User: The target is a VOC domain-containing protein, or possibly one domain of it, with this sequence: MSVRRVVPDLQSDALEENRTFYGLLGFEEVMNLGWVMTLASPANPTAQLTFMTHDKTAPVTPDMSIEVDDVDTVHAALLAAGAEIVRPLRDEEWGVRRFFVKDPNDRVVNVLSHRAPPREAVNEATNEAKNEVDES
The starting antibody Fv is: VH: EVQLVESGGGLVQPGGSLRLSCAASGLTLSINYMSWVRQAPGKGLEWVSVFRYDGRTYNADSVKGRFTISRDNSKNTLYLQMNSLRAEDTAVYYCARDIGEYLFDVWGQGTTVTVSS VL: DIQMTQSPSSLSASVGDRVTITCRASQSISKYLNWYQQKPGKAPKLLIYAASYLLSGVPSRFSGSGSGTDFTLTISSLQPEDFAIYYCQETYSYYPGYTFGPGTKVDIK

Here is the predicted structure of the unmutated complex.
Amino acid sequence: MSVRRVVPDLQSDALEENRTFYGLLGFEEVMNLGWVMTLASPANPTAQLTFMTHDKTAPVTPDMSIEVDDVDTVHAALLAAGAEIVRPLRDEEWGVRRFFVKDPNDRVVNVLSHRAPPREAVNEATNEAKNEVDES
Amino acid sequence: EVQLVESGGGLVQPGGSLRLSCAASGLTLSINYMSWVRQAPGKGLEWVSVFRYDGRTYNADSVKGRFTISRDNSKNTLYLQMNSLRAEDTAVYYCARDIGEYLFDVWGQGTTVTVSS
Amino acid sequence: DIQMTQSPSSLSASVGDRVTITCRASQSISKYLNWYQQKPGKAPKLLIYAASYLLSGVPSRFSGSGSGTDFTLTISSLQPEDFAIYYCQETYSYYPGYTFGPGTKVDIK
Repeated sequence: MSVRRVVPDLQSDALEENRTFYGLLGFEEVMNLGWVMTLASPANPTAQLTFMTHDKTAPVTPDMSIEVDDVDTVHAALLAAGAEIVRPLRDEEWGVRRFFVKDPNDRVVNVLSHRAPPREAVNEATNEAKNEVDES
Repeated sequence: EVQLVESGGGLVQPGGSLRLSCAASGLTLSINYMSWVRQAPGKGLEWVSVFRYDGRTYNADSVKGRFTISRDNSKNTLYLQMNSLRAEDTAVYYCARDIGEYLFDVWGQGTTVTVSS
Repeated sequence: DIQMTQSPSSLSASVGDRVTITCRASQSISKYLNWYQQKPGKAPKLLIYAASYLLSGVPSRFSGSGSGTDFTLTISSLQPEDFAIYYCQETYSYYPGYTFGPGTKVDIK
């Protein structure tokens, strides 16, 4: 599966007021780092909104964020298709790996994965030695 | 206001079992990642177990095969089933919210487990 | 396996002092390092994430710096409420490897 969630990214200098307003719609805060806040629906956890004052690591503000299983594969496919990458693929210091790309309507899309555990591709010897029981 | 309240600690003999509970209010467990973190008397912090957003669970090597983290969404309660307890499991056990990448921003008050003969 | 060390293990300081605590990782952890404060009988409180970003509501007298293996927490002007144990935590290792340092106790002089 490639797309895990789609999250609108909304600029705001009024994070607290948005938390209250969308709280009345049934959203609940699940992350707040002061400059960025994410709200999610307890009834449907993939229904989320993110509010940002600004993204300290990107001069271009995205319109939406799309979480995918494998950002490297998606990046390669979009590059091969001639898509305009407006922020290079790299690891961010808060634990995501992402790039920004323009869609056909010039929207800026933040495509991301959380840092995956290395167990699938690279870590069989290391994690197998440390992990005696699989909790899956 | 967000609160996490642990309970179920106590004195138990080596080889015994306990189940810890963490009742959450002001936050919904089904959309949050949750961990247990422990602290032995006079010692530092040690992560124990996580219940991730996607329903997957992981345990620290020191407790693997003995401890099981679980969640009851209808009661908004996180659990830690502790079996085959050892003296080195003696600690205060905290439940904590993980806001991504093991960043624990909300902590409970802790519940004390003492494993002694 | 990443080992975390902290120095000093304890220190005594007066209100108003500048206090610096160090944390060292056994291998590079980039900026995947957090700082927590724990007062006696209380749960830990998150102060700093990603080496240098203050969590909302944390006083500006706290600051963090570093990358790679060497990290510091600085309290620019120590206040009475800052007497506590301070822990660093690496989050470079995914499951199951995120590790806390052994702690640095800051006592009143």
Where does it sit?

Expert: It covers a site of strands and loops, including a largely hydrophobic patch at V30, L33 and P42, acidic E28 and E93, and the stretch from R115 to P118. Target residues have no prefix, while H: and L: mark the heavy and light chains, each numbered sequentially. All structures and binding effects here come from prediction, not laboratory measurement.

User: What does T to E at position H:28, in CDR-H1, do?

Expert: It underperforms the starting design in silico. The threonine hydrogen-bonds to E28 through side chain and backbone and rests against P42. With glutamate, the antibody has no reliable placement, perhaps because the two acids repel.

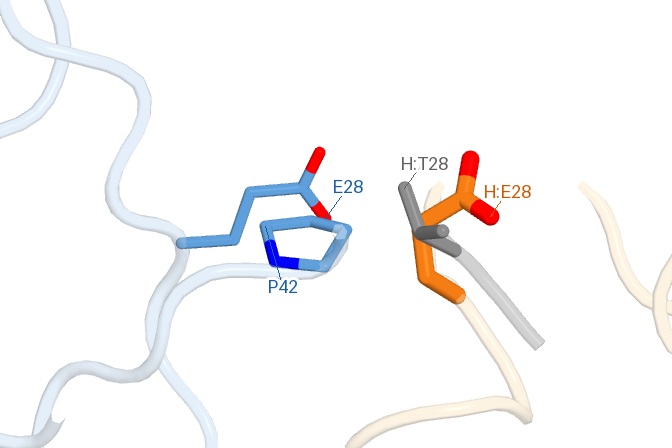
T to E at position H:28 beside E28 and P42, with the old side chain gray, the new one orange and target residues blue. Throughout, dashed lines are the polar contacts of just the one model drawn; the description keeps to bonds found in a majority of the models.

User: What about Y to D at position L:32, in CDR-L1, with Y to L at framework position L:49?

Expert: Predicted binding is weaker. L:Y32 hydrogen-bonds to the E92 backbone and contacts E93 and R115, while L:Y49 touches L33 and hydrogen-bonds to W35. The candidate's pose is uncertain. Aspartate may suit its acidic neighbors poorly, and leucine lacks a hydroxyl, but neither mutation can be blamed individually.

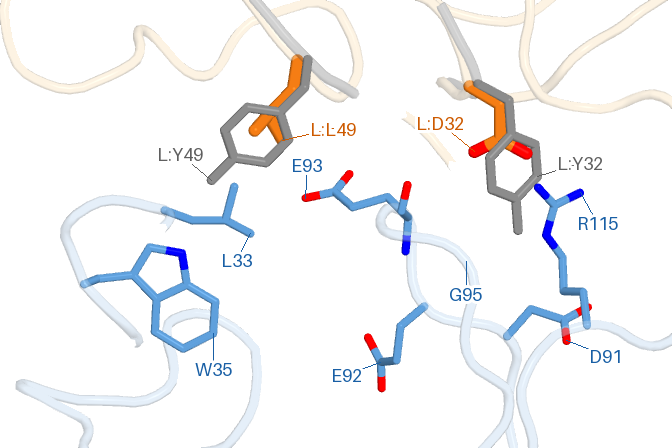
Y to D at position L:32 and Y to L at position L:49, overlaid on the earlier pose near L33, W35, E92 and E93.

User: And I to V at position H:99, in CDR-H3, with Y to R at position L:94, in CDR-L3?

Expert: The candidate matches the baseline in silico. The pose shifts, and valine touches M31 where isoleucine touched L33. L:Y94 hydrogen-bonds to R115 and lines the stretch through P118. Arginine keeps some of that packing, bonds to the R115 backbone and forms a salt bridge with D91, though its charge near R115 may offset this. Neither mutation is kept.

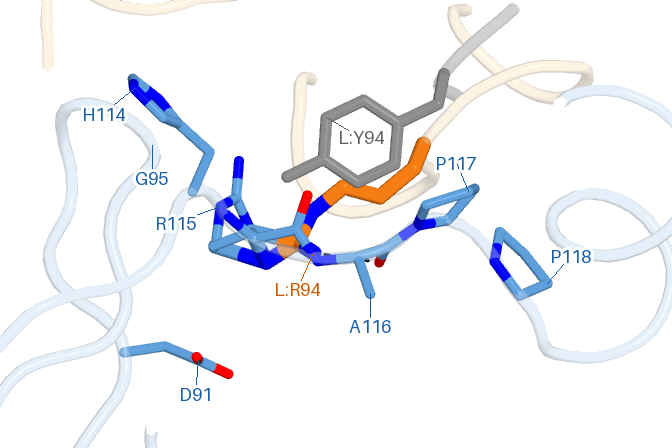
Y to R at position L:94, with D91 and R115 through P118.

User: How does L to A at position H:103, in CDR-H3, fare?

Expert: It underperforms in silico. The leucine only grazes L33, yet alanine leaves the pose unresolved. So faint a contact hardly explains this, although leucine might support the loop's shape.

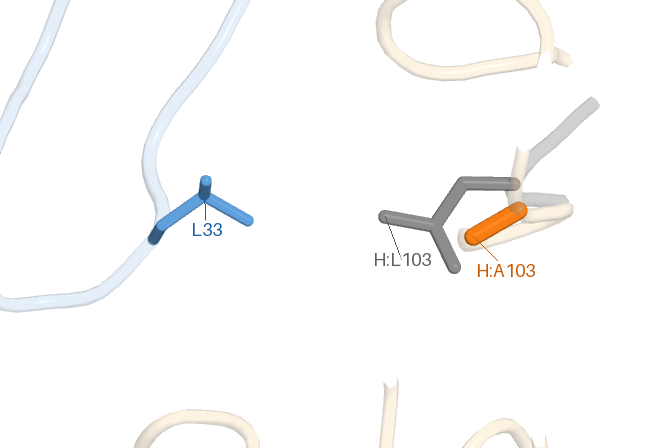
L to A at position H:103, overlaid on the earlier pose beside L33.

User: What about E to G at position H:101, in the same loop?

Expert: Predicted binding is about unchanged, so glutamate stays. It brushes W94, G95 and H114, whereas glycine makes no lasting contact. The shifted pose adds salt bridges from H:R52 to E67 and H:D54 to R4, and a hydrogen bond from L:Y49 to the L33 backbone, without net benefit.

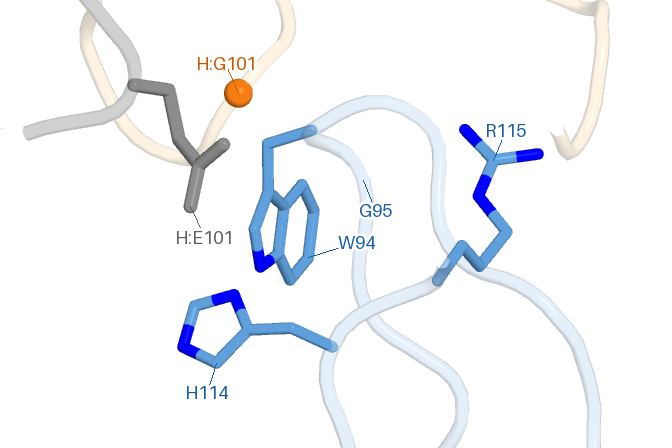
E to G at position H:101, near W94, G95 and H114.

User: And T to V at position H:28?

Expert: Predicted binding weakens. Valine resembles threonine in shape, but the arrangement at E28 and P42 gives way to an uncertain pose. Together with the glutamate result, this suggests that threonine's hydroxyl, donating a hydrogen bond to E28, matters.

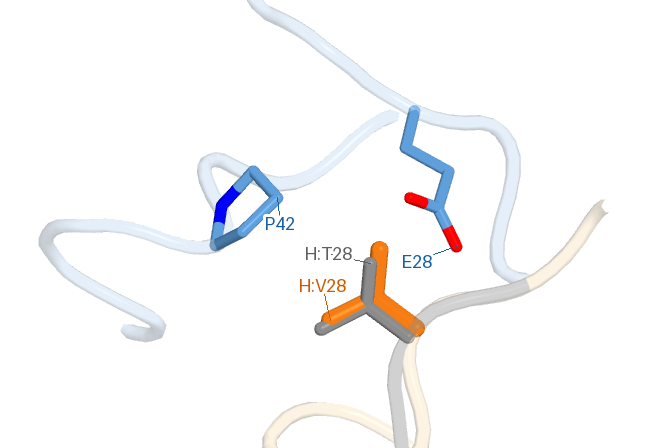
T to V at position H:28, overlaid on the earlier pose beside E28 and P42.

User: What does Y to W at position H:53, in CDR-H2, do?

Expert: It outperforms the baseline in silico and is carried forward. Tyrosine only skims P45, T46 and Q48, while tryptophan settles against P45 and T46, plausibly because its broader ring covers that loop better. As the pose adjusts, H:D54 gains a salt bridge with R4 and H:E101 a hydrogen bond to H114.

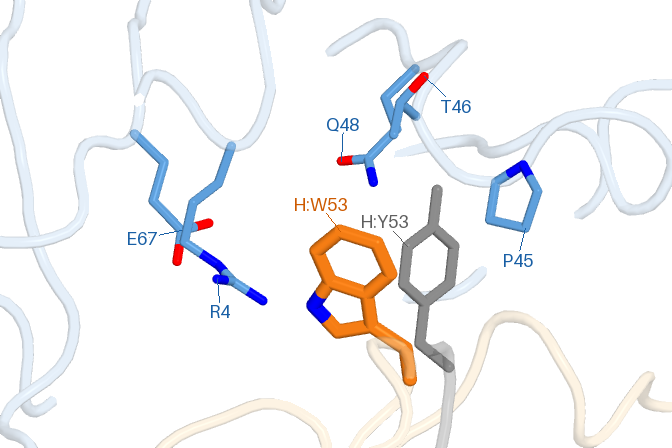
Y to W at position H:53, near P45, T46 and Q48.

User: How about I to L at position H:31, in CDR-H1?

Expert: Predicted binding is weaker. Isoleucine nestles among E28, V30, A40, P42 and P45, and leucine yields no dependable pose. Both are hydrophobic and equal in size, so this niche probably selects for isoleucine's branching close to the backbone.

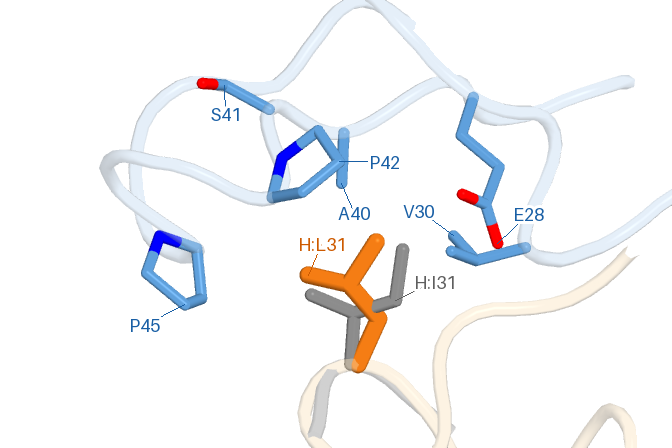
I to L at position H:31, among E28, V30, A40, P42 and P45.

User: And E to R at position H:101?

Expert: It performs on par in silico and is not kept. In this baseline, glutamate touches G95 and hydrogen-bonds to H114. In a shifted pose, arginine lies against W94 instead but nears the like charge of K130, so gains and losses may cancel.

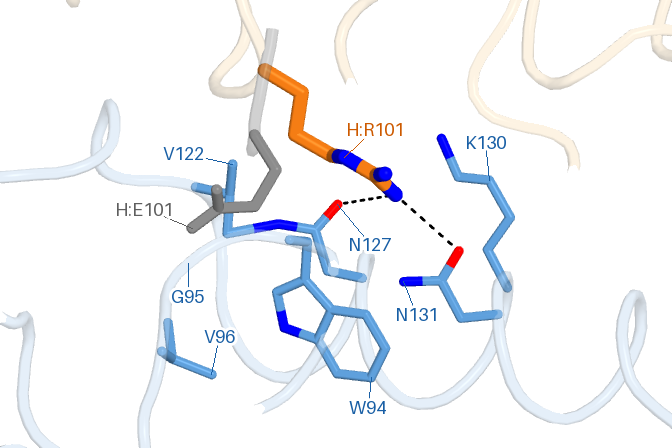
E to R at position H:101, with W94, G95 and K130.

User: What about Y to W at position L:92, in CDR-L3?

Expert: Predicted binding holds level, and tyrosine stays. Both residues hydrogen-bond to R115 through their own backbone, which may make the ring's identity secondary. The pose moves, with L:A50 and L:Y53 picking up contact with E93 as L:Y32 loses it.

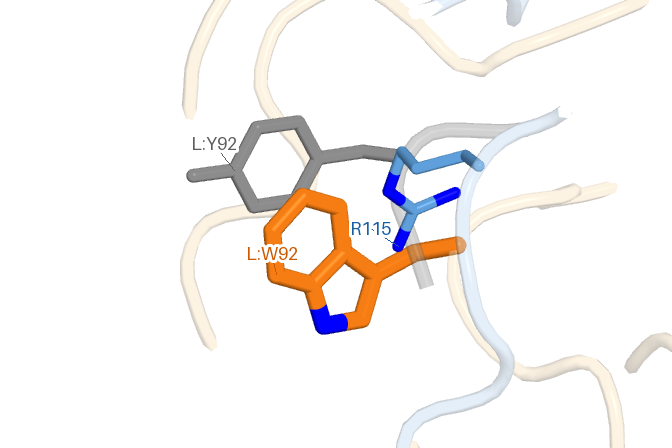
Y to W at position L:92, beside R115.

User: And I to L at position H:31 together with Y to S at position L:95, in CDR-L3?

Expert: The pair underperforms in silico. Isoleucine's fit around V30 and P42 and tyrosine's light touch on P117 and P118 give way to an unsettled pose. Leucine was already unfavorable alone, so serine's effect cannot be separated.

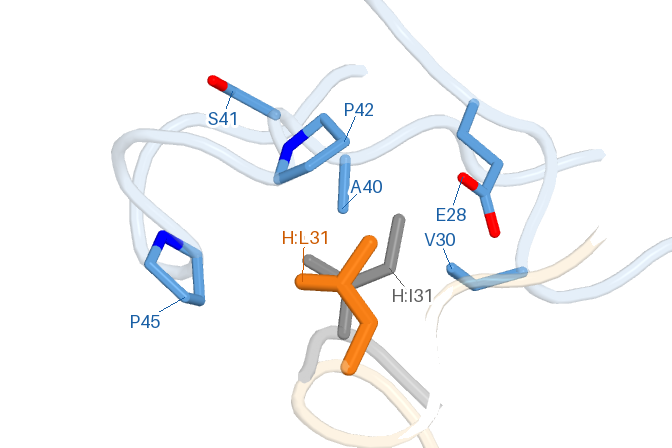
I to L at position H:31, with E28, V30, A40, P42 and P45.

User: What does R to F at position H:52, in CDR-H2, do?

Expert: Predicted binding is far stronger, and this becomes the baseline. Arginine only brushes E67, and phenylalanine has no stable target contact, so the benefit looks indirect. In the new pose, H:R56 forms a salt bridge with E67 and lies along R4, while H:E101 rests against H114. Removing one arginine may free E67 for the other.

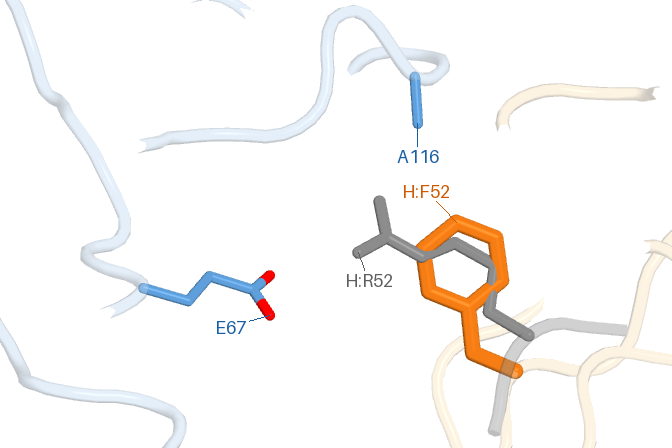
R to F at position H:52, with E67 and A116.

User: How does N to Q at position H:32, in CDR-H1, fare?

Expert: It underperforms in silico. Both amides contact V30, so the contacts leave the drop unexplained, though the longer side chain may be what displaces the pose.

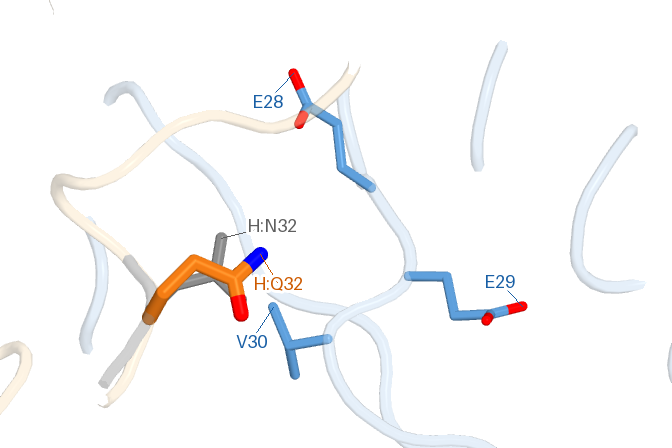
N to Q at position H:32, near E28, E29 and V30.

User: What about R to K at position H:97, in CDR-H3, with Y to G at position L:32?

Expert: This candidate outperforms the baseline in silico, and both mutations are kept. Arginine skims E29 and V30, whereas lysine contacts V30 and hydrogen-bonds to its backbone. Glycine gives up tyrosine's hold on E92, E93 and R115, merely grazing E93. In the shifted pose, H:I99 meets L33 and H:Y102 meets W94, while H:E101 leaves G95. Neither mutation earns the credit alone, but tyrosine appears dispensable at L:32 in this setting.

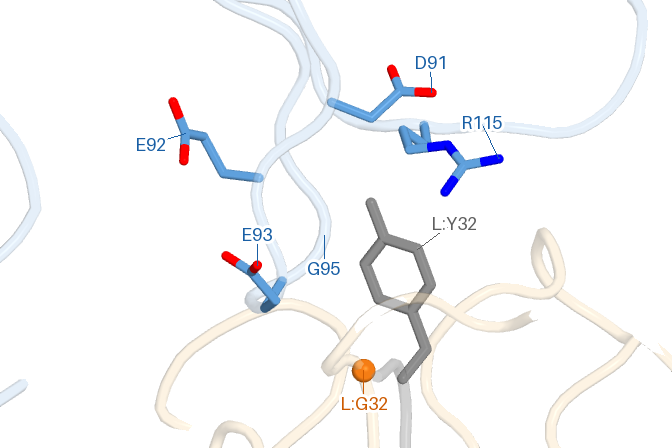
Y to G at position L:32, near E92, E93 and R115.

User: And E to R at position H:101 on this baseline?

Expert: Predicted binding strengthens, so arginine is adopted. Glutamate now only grazes W94, while arginine lies against it, a contact suited to a cation and an aromatic ring. Unlike before, there is no H114 hydrogen bond to lose and no close approach to K130, which may explain the different result.

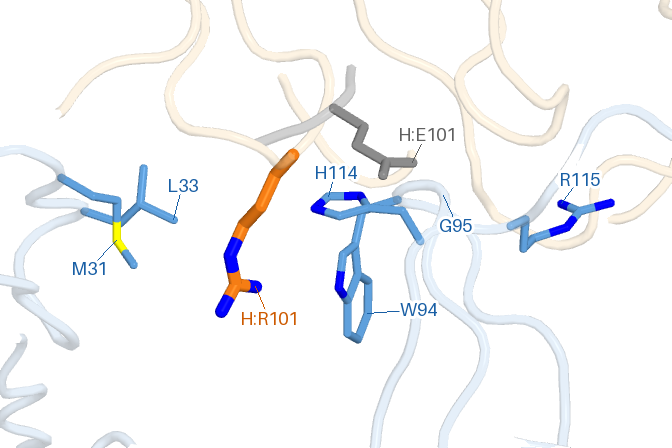
E to R at position H:101, near W94, G95 and H114.

User: What does Y to K at position H:33, in CDR-H1, do?

Expert: Predicted binding is far weaker. Tyrosine lies against H114 and hydrogen-bonds to it, but lysine finds no steady partner. The pose shifts, separating H:Y102 from G95 and breaking hydrogen bonds from L:T91 to the E93 backbone and from L:Y92 to R115, although L:S30 gains one to E93. The tyrosine probably steadies the wider interface.

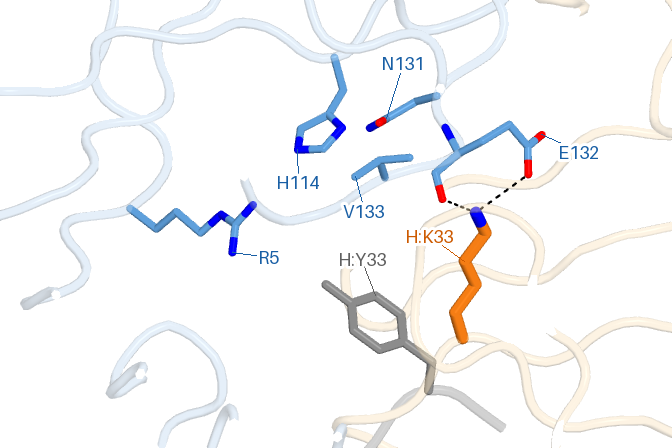
Y to K at position H:33, with R5 and H114.

User: How about K to Y at position L:31, in CDR-L1?

Expert: It comes out even in silico, so lysine stays. Either side chain rests against E93, suggesting that positive charge is not essential here.

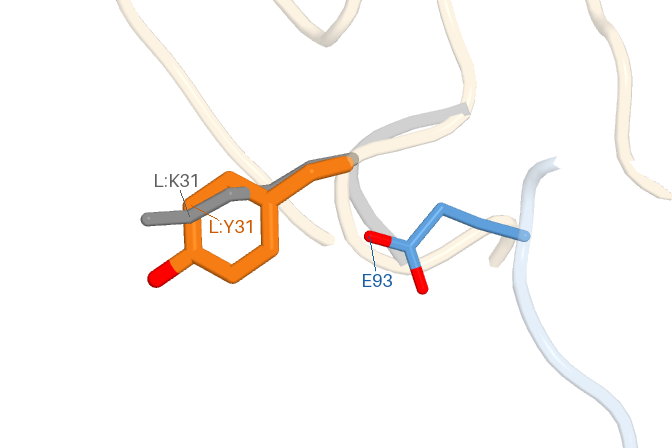
K to Y at position L:31 beside E93, with the old binder overlaid on the new pose.

User: Which design is best overall?

Expert: The one carrying H:F52, H:W53, H:K97, H:R101 and L:G32 far outperforms the start in silico, with a confidently modelled interface in which H:F52 also reaches H114.
Its sequence is: VH: EVQLVESGGGLVQPGGSLRLSCAASGLTLSINYMSWVRQAPGKGLEWVSVFFWDGRTYNADSVKGRFTISRDNSKNTLYLQMNSLRAEDTAVYYCAKDIGRYLFDVWGQGTTVTVSS VL: DIQMTQSPSSLSASVGDRVTITCRASQSISKGLNWYQQKPGKAPKLLIYAASYLLSGVPSRFSGSGSGTDFTLTISSLQPEDFAIYYCQETYSYYPGYTFGPGTKVDIK

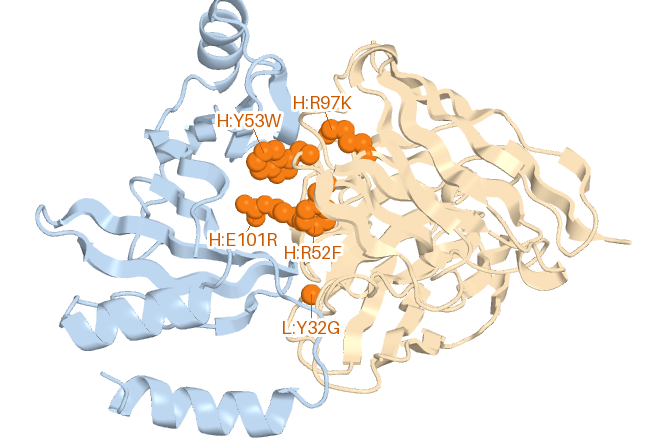
The final complex, with the target pale blue, the binder pale orange and side chains that differ from the start as orange spheres.

User: What does this target want from a binder?

Expert: The predictions favor a small hydrogen-bond donor at H:28 facing E28, isoleucine at H:31 between V30 and the prolines, asparagine at H:32, tyrosine at H:33 against H114, and leucine at H:103 near L33. In CDR-H2 they favor phenylalanine at H:52 and tryptophan at H:53 over P45 and T46, with H:D54 and H:R56 pairing with R4 and E67. Arginine at H:101 against W94 helps in the setting that includes H:K97 and L:G32, mutations supported only as a pair.

On the light chain, L:Y49 meets L33 and W35, and L:Y94 lines R115 through P118, while L:31 and L:92 tolerate the aromatic replacements tried. The predictions disfavor glutamate or valine at H:28, lysine at H:33, alanine at H:103, and L:D32 combined with L:L49. They also argue against seemingly conservative changes in CDR-H1, where both leucine at H:31 and glutamine at H:32 weaken predicted binding.